The target is a YciI family protein from Dasania, or possibly one domain of it.

Target sequence: MQFLVTALDGTDELAPQRRSDAREEHLKGAKALKDSGHILEVGPILSDDDKMIGSFILCEFDSRAALEDCLNNDIYSKTGVWVNIDIKPVKVAFR

Starting minibinder sequence: SSSEEEELEEFRILIRELEEVVERLKKLAAYREDDLDAAIKIYERYLKRFEKIAEEGKATKFDLKAIRIIIKTLRKLADAVEKELQ

The two are predicted to dock like this:
């Protein structure tokens, strides 16, 4: 099953520092998931002035529950980088 | 196992460190015009989550990593605010 995840950062003044401090660990986890075929594409969501304000994840999981467990164990969830997570089922037209 | 007990003991120490940094930020926030309350409230919620994990006796290596990252982030903020007040 394919999903588009839109995860948004907080809007408080500490939000950029939270993301910065956790980013190295997050990228290790994301690389592992990309290597296993779970992540198809991943990257930051940018504001109009090029600031990181969230993450997008295009992914494949056996179920929504498997995806939710994976997201809940992401360092960005555990350290409070992401404050809102939206999950939409999708179908990729071209790969 | 004794490794799990050592990790839980370390996690409890880190919870005390987080409590101390949050209290330091609350004191510093009283001296500023800009409001740190939103950031403080976020970390008070995470502090409660970590206390529950410790109460359940199930701190993972990932939980230790997360709380250390949070402590580092908050210490940087507290140090920066203190420097501004000098």
């Amino acid at each position: 099953m394919q999903f588009l995840v839109t995860a948004l950062d907080g809007t408080d003044e500490l939000a950029p520092q939270r993301r910065s401090d956790a980013r190295e660990e997050h990228l290790k986890g994301a690389k592992a998931l990309k290597d296993s075929g779970h992540i198809l594409e991943v990257g930051p969501i940018l504001s109009d002035d090029d600031k990181m304000i969230g993450s997008f994840i295009l992914c494949e999981f056996d179920s929504r529950a498997a995806l939710e467990d994976c997201l809940n164990n992401d360092i960005y969830s555990k350290t409070g980088v992401w404050v809102n997570i939206d999950i939409k089922p999708v179908k990729v037209a071209f790969r | 196992s004794s490794s799990e007990e050592e990790e839980l003991e370390e996690f409890r120490i880190l919870i005390r460190e987080l409590e101390e940094v949050v209290e330091r930020l609350k004191k510093l926030a009283a001296y500023r015009e800009d409001d740190l309350d939103a950031a403080i409230k976020i970390y008070e919620r995470y502090l409660k989550r970590f206390e529950k994990i410790a109460e359940e006796g199930k701190a993972t290596k990932f939980d230790l990593k997360a709380i250390r990252i949070i402590i580092k982030t908050l210490r940087k903020l507290a140090d920066a605010v203190e420097k501004e007040l000098q």

All structures and effects described here are computed by a structural model: they are likely, but have not been verified by experiment.

## Mutant 1: position 36

What happens on changing the binder's leucine 36 to valine? Leu36 sits in a loop, with no contacts to assign because the starting design, our first reference, has no reliable docked position.

Result: Predicted affinity is essentially unchanged. The mutant does not dock reliably either, and the reference stays.

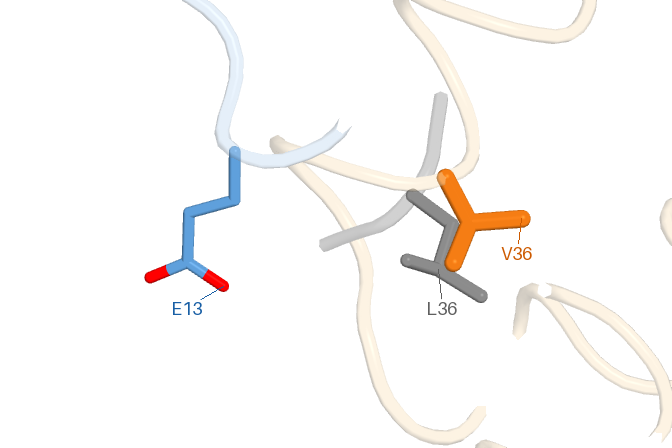
Leucine 36 to valine beside the target's Glu13, with the old side chain in gray, the new one in orange and target residues in blue. Only one of the repeated predictions is pictured each time, with dashes for its possible hydrogen bonds; the discussion ignores those that don't recur across predictions.

## Mutant 2: position 43

What about tyrosine 43 to arginine, in the binder's second helix? Tyr43 likewise has no established partners.

Result: Predicted affinity decreases, so Tyr43 stays. With neither design placed convincingly, contacts cannot explain the difference.

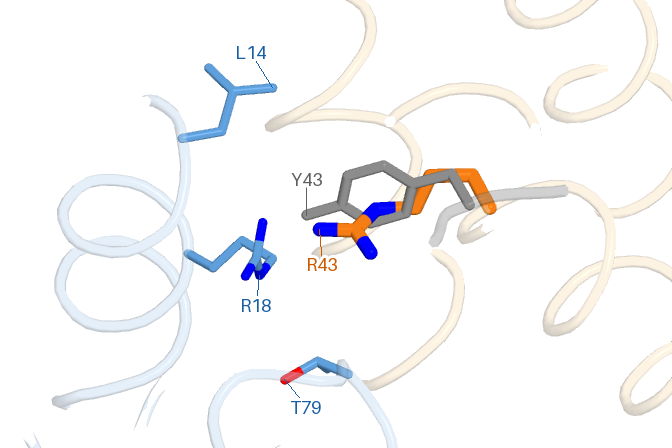
Tyrosine 43 to arginine, with the target's Leu14, Arg18 and Thr79.

## Mutant 3: positions 42 and 65

How does the binder respond to isoleucine 42 to histidine together with lysine 65 to isoleucine? These lie in its second and third helices, respectively, and neither has defined contacts.

Result: Predicted affinity increases sharply, and this becomes the reference. The binder now docks with confidence: His42 grazes the target's Arg18 and Gly80, while Ile65 rests against its Glu25 and Ile75. The nonpolar contact with Ile75 plausibly helps, but the credit cannot be divided between the substitutions.

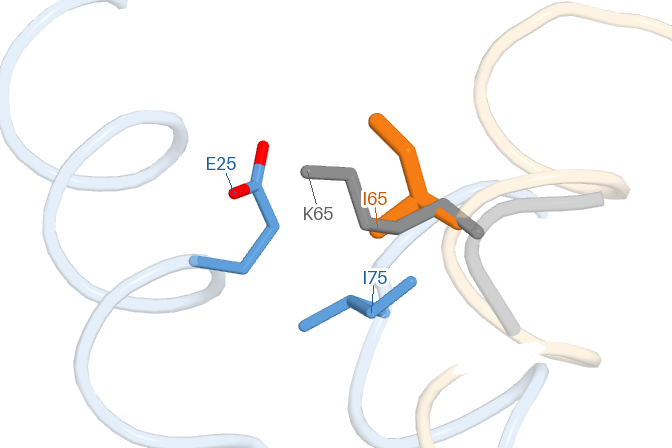
Lysine 65 to isoleucine, with the target's Glu25 and Ile75.

## Mutant 4: position 69

What does isoleucine 69 to methionine do? From the binder's third helix, Ile69 packs against the target's Asp21, Ala22, Ile75 and Thr79.

Result: There is a large decrease in predicted affinity, and Ile69 stays. The model can no longer place the binder reliably. Methionine is also hydrophobic, so the site probably depends on isoleucine's compact, branched shape.

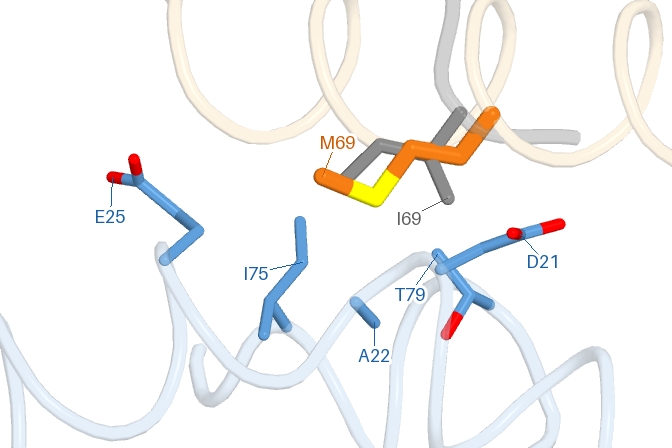
Isoleucine 69 to methionine, with the target's Asp21, Ala22, Glu25, Ile75 and Thr79.

## Mutant 5: position 46

What is the effect of tyrosine 46 to tryptophan? In the binder's second helix, Tyr46 lies against the target's Thr79 and Gly80.

Result: The substitution decreases predicted affinity and is dropped. Trp46 keeps both contacts and also reaches the target's Lys78, but its larger ring system may be too bulky to let the helix settle.

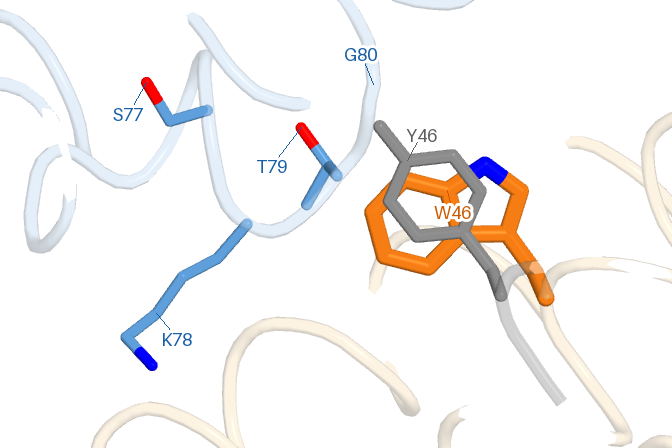
Tyrosine 46 to tryptophan, with the target's Ser77, Lys78, Thr79 and Gly80.

## Mutant 6: position 63

Does aspartate 63 to glutamate matter? Asp63, in the binder's third helix, forms a salt bridge with the target's Lys78.

Result: Predicted affinity decreases, leaving the reference as it is. Glu63 still makes the salt bridge, but the binder's Ile65 loses touch with the target's Ile75. Accommodating the extra carbon may shift the helix.

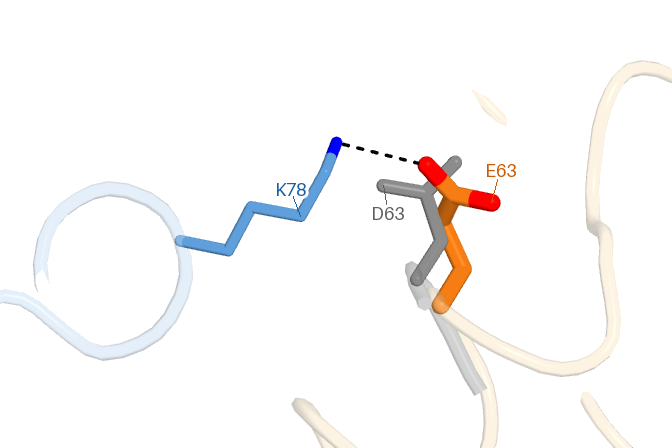
Aspartate 63 to glutamate, with the target's Lys78.

## Mutant 7: positions 43 and 62

What if tyrosine 43 to arginine is paired with phenylalanine 62 to tryptophan? In the reference, Tyr43 touches the target's Leu14, and Phe62, in the third helix, touches its Lys78.

Result: Predicted affinity decreases steeply, and neither substitution is kept. The binder loses its defined position. Arginine at 43 was unfavorable alone and may suit nonpolar Leu14 poorly, though the bulk of Trp62 could also contribute.

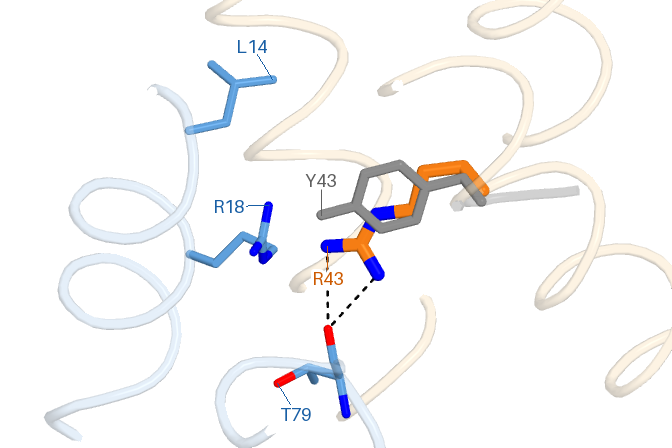
Tyrosine 43 to arginine, with the target's Leu14, Arg18 and Thr79.

## Mutant 8: positions 65 and 76

How does isoleucine 65 to lysine fare alongside lysine 76 to arginine? Both are in the binder's third helix, where Ile65 contacts the target's Glu25 and Ile75, and Lys76 forms a salt bridge with its Asp21.

Result: The pair decreases predicted affinity, so the reference stands. Lys65 gains a salt bridge to Glu25 but leaves Ile75, Arg76 keeps the bridge to Asp21, and the binder's Phe62 picks up the target's Asp74 and Ile75. An exposed charge pair may be worth less than the packing it replaces, although Arg76 could share the blame.

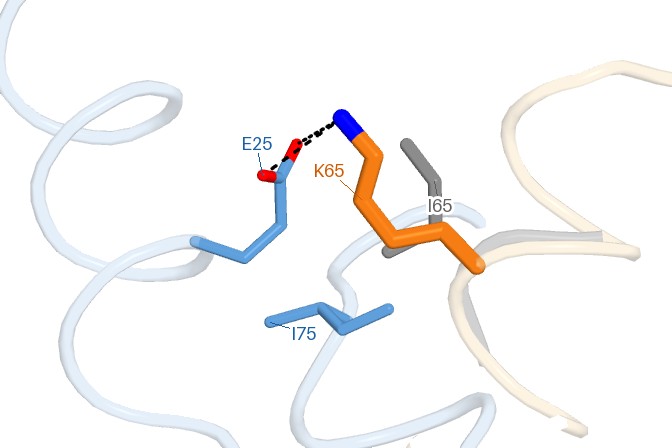
Isoleucine 65 to lysine, with the target's Glu25 and Ile75.

## Mutant 9: position 46

What comes of tyrosine 46 to leucine? The binder's Tyr46 rests on the target's Thr79 and Gly80.

Result: Predicted affinity increases, giving a new reference. Leu46 holds both contacts, and others appear along its helix. The binder's Ala39 meets the target's Asp12, His42 hydrogen bonds to the target's Arg18, and Arg49 to the backbone of the target's Ser77. A smaller side chain probably lets the helix sit closer, consistent with the tryptophan result.

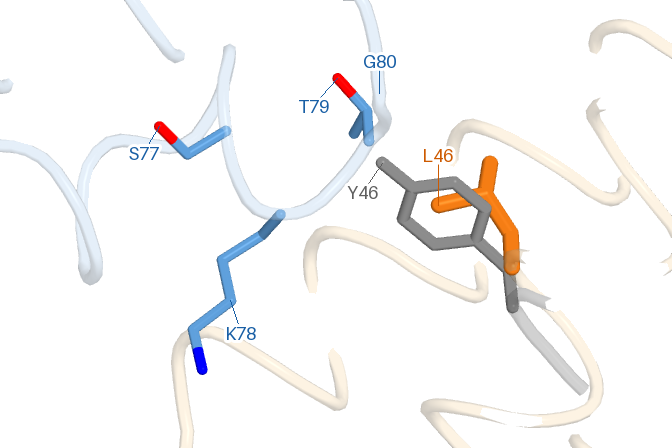
Tyrosine 46 to leucine, with the target's Ser77, Lys78, Thr79 and Gly80.

## Mutant 10: position 39

What does alanine 39 to threonine change? Ala39, in the binder's second helix, touches the target's Asp12 and Leu14.

Result: Predicted affinity increases, and Thr39 joins the reference. It hydrogen bonds to Asp12 and still touches Leu14, although the binder's Leu46 slips off the target's Thr79. With a hydroxyl and a methyl group, threonine seems suited to a spot that has one acidic and one nonpolar neighbor.

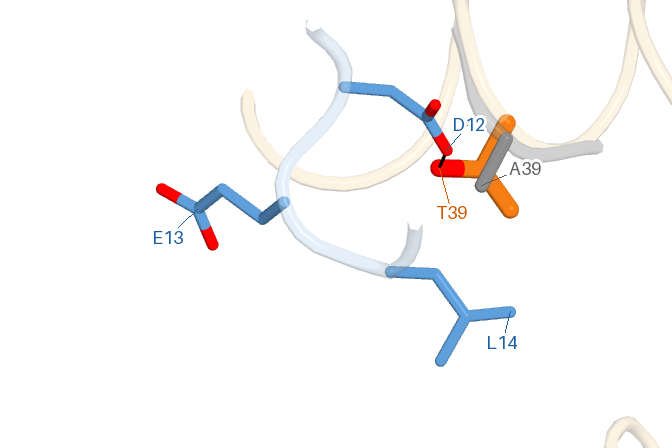
Alanine 39 to threonine, with the target's Asp12, Glu13 and Leu14.

## Mutant 11: position 69

How does isoleucine 69 to serine compare? The binder's Ile69 now sits among the target's Asp21, Ala22, Glu25 and Thr79.

Result: Predicted affinity decreases greatly, and the mutant is set aside. No reliable docking remains. Small, polar serine presumably cannot fill the space that isoleucine occupies.

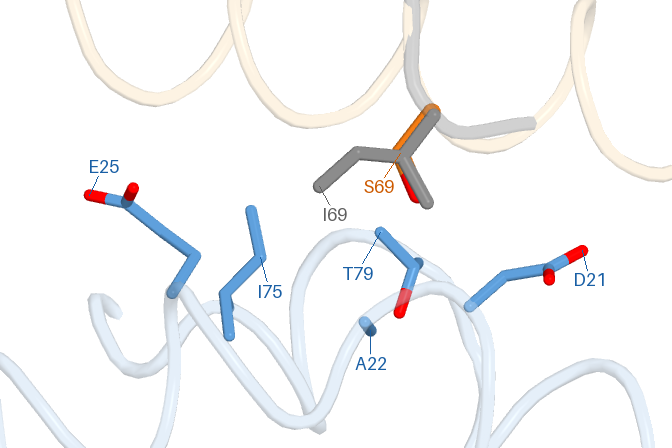
Isoleucine 69 to serine, with the target's Asp21, Ala22, Glu25, Ile75 and Thr79.

## Mutant 12: positions 62 and 69

What about phenylalanine 62 to tyrosine with isoleucine 69 to lysine? Phe62 leans on the target's Lys78, and Ile69 on its Asp21, Ala22, Glu25 and Thr79.

Result: A large decrease in predicted affinity leaves the reference in place. Tyr62 still meets Lys78. Lys69 touches the target's Ala22, Glu25 and Ile75, but loses Asp21 and Thr79 and forms no salt bridge. Given the other results at 69, lysine is the likelier cause, though it is not tested alone.

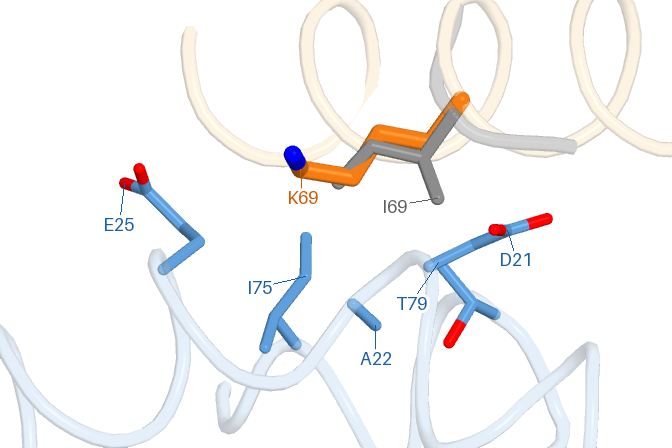
Isoleucine 69 to lysine, with the target's Asp21, Ala22, Glu25, Ile75 and Thr79.

## Mutant 13: positions 62 and 77

What follows from phenylalanine 62 to isoleucine plus leucine 77 to glycine? At opposite ends of the binder's third helix, Phe62 contacts the target's Lys78 and Leu77 its Leu14.

Result: Together they increase predicted affinity, and both are carried forward. Ile62 stays on Lys78, while Gly77 only brushes Leu14. The binder's loop residue Arg32 gains a salt bridge to the target's Glu13, Thr39 packs against the target's Asp12, and Leu46 regains the target's Thr79. Meanwhile, the binder's Ile69 and Thr73 lose the target's Glu25 and Leu14, respectively. Less bulk may let the binder reseat itself, but either substitution could be responsible.

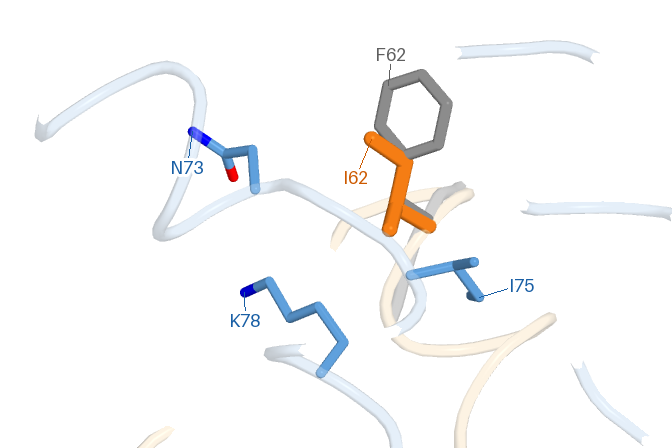
Phenylalanine 62 to isoleucine, with the target's Asn73, Ile75 and Lys78.

## Mutant 14: position 70

What is the effect of isoleucine 70 to threonine? Ile70, in the binder's third helix, packs against the target's Thr79.

Result: Predicted affinity increases, making this the reference. Thr70 hardly reaches Thr79, so the benefit probably comes from a shift elsewhere. The binder's Thr39 gains a hydrogen bond to the backbone of the target's Glu13, and Lys76 meets the target's Gln17, while Leu46 leaves the target's Gly80.

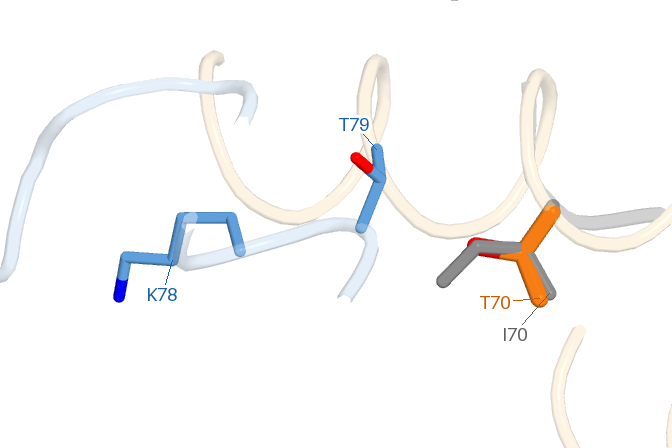
Isoleucine 70 to threonine, with the target's Lys78 and Thr79.

## Mutant 15: position 65

And isoleucine 65 to threonine? The binder's Ile65 lies against the target's Glu25 and Ile75.

Result: Predicted affinity holds roughly steady, and Ile65 stays. Thr65 preserves both contacts, though the binder's Lys76 loses the target's Gln17. Threonine branches as isoleucine does, which suggests that shape matters more here than being fully nonpolar.

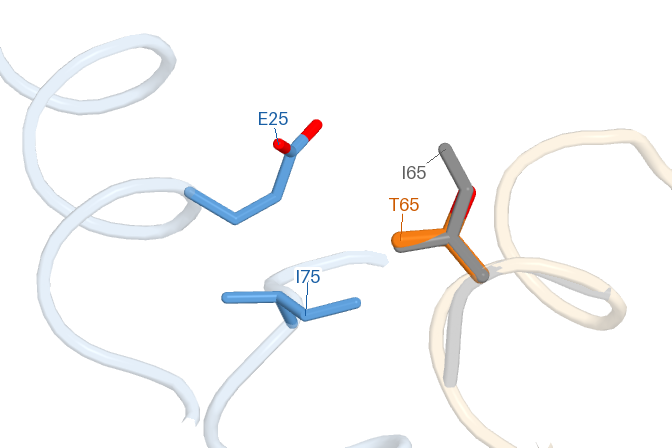
Isoleucine 65 to threonine, with the target's Glu25 and Ile75.

## Mutant 16: position 76

What does lysine 76 to phenylalanine do? The binder's Lys76 touches the target's Gln17 and forms a salt bridge with its Asp21.

Result: Predicted affinity hardly moves, so Lys76 is retained. Phe76 keeps the Gln17 contact without the salt bridge, and the binder's Lys72 now packs against Asp21. The bridge appears dispensable, or the new packing offsets its loss.

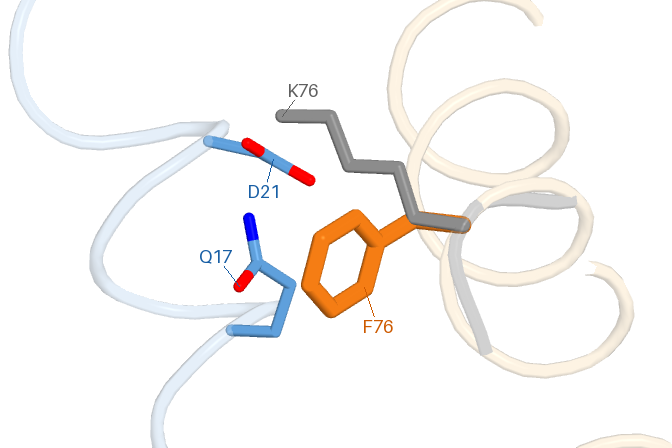
Lysine 76 to phenylalanine, with the target's Gln17 and Asp21.

## Mutant 17: positions 46 and 77

How does leucine 46 to methionine combine with glycine 77 to serine? Leu46 contacts the target's Thr79, and Gly77 skims its Leu14.

Result: Predicted affinity decreases, and both substitutions are dropped. Met46 adds the target's Gly80 and Ser77 packs against Leu14, but the binder's Asp34 comes close to the target's Glu13. Repulsion between these acids may outweigh the added packing, and neither substitution can be singled out.

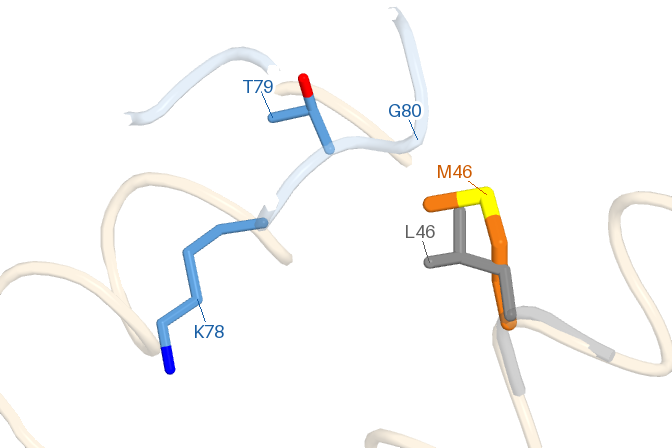
Leucine 46 to methionine, with the target's Lys78, Thr79 and Gly80.

## What this target wants

The best design is mutant 14, which docks confidently and has far higher predicted affinity than the start. It carries Thr39, His42, Leu46, Ile62, Ile65, Thr70 and Gly77.

Final sequence: SSSEEEELEEFRILIRELEEVVERLKKLAAYREDDLDATIKHYERLLKRFEKIAEEGKATKIDLIAIRITIKTLRKGADAVEKELQ

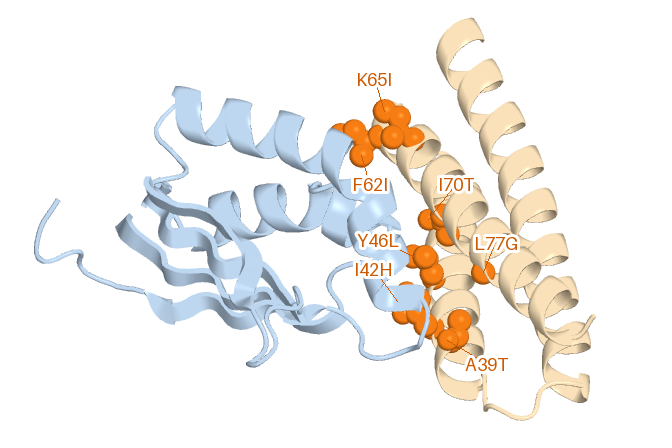
The final complex, with the target in pale blue, the binder in pale orange and side chains that differ from the start as orange spheres.

The predictions favor an interface built on the binder's second and third helices. In the third, keep isoleucine at 69, against the target's Asp21, Ala22, Ile75 and Thr79. Position 65 takes a branched residue, isoleucine or threonine, against the target's Glu25 and Ile75. Aspartate suits 63 better than glutamate for pairing with the target's Lys78, and 76 accepts lysine or phenylalanine. Ala66 and Thr73 also touch the target, but were never varied.

In the second helix, the predictions favor threonine at 39 for the target's Asp12, Glu13 and Leu14, and leucine over an aromatic ring at 46 for its Thr79. His42 and Tyr43 both meet the target's Arg18. The binder's Arg49 adds a hydrogen bond to the target's backbone, and its Arg32 a salt bridge to the target's Glu13.

Smaller side chains are also favored at binder position 70, and at 62 and 77 as a pair. Avoid replacing Ile69, putting arginine at 43, adding bulk at 46, or bringing an acidic residue near the target's Glu13. An extra contact or salt bridge does not by itself raise predicted affinity; the fit of both helices seems to matter more.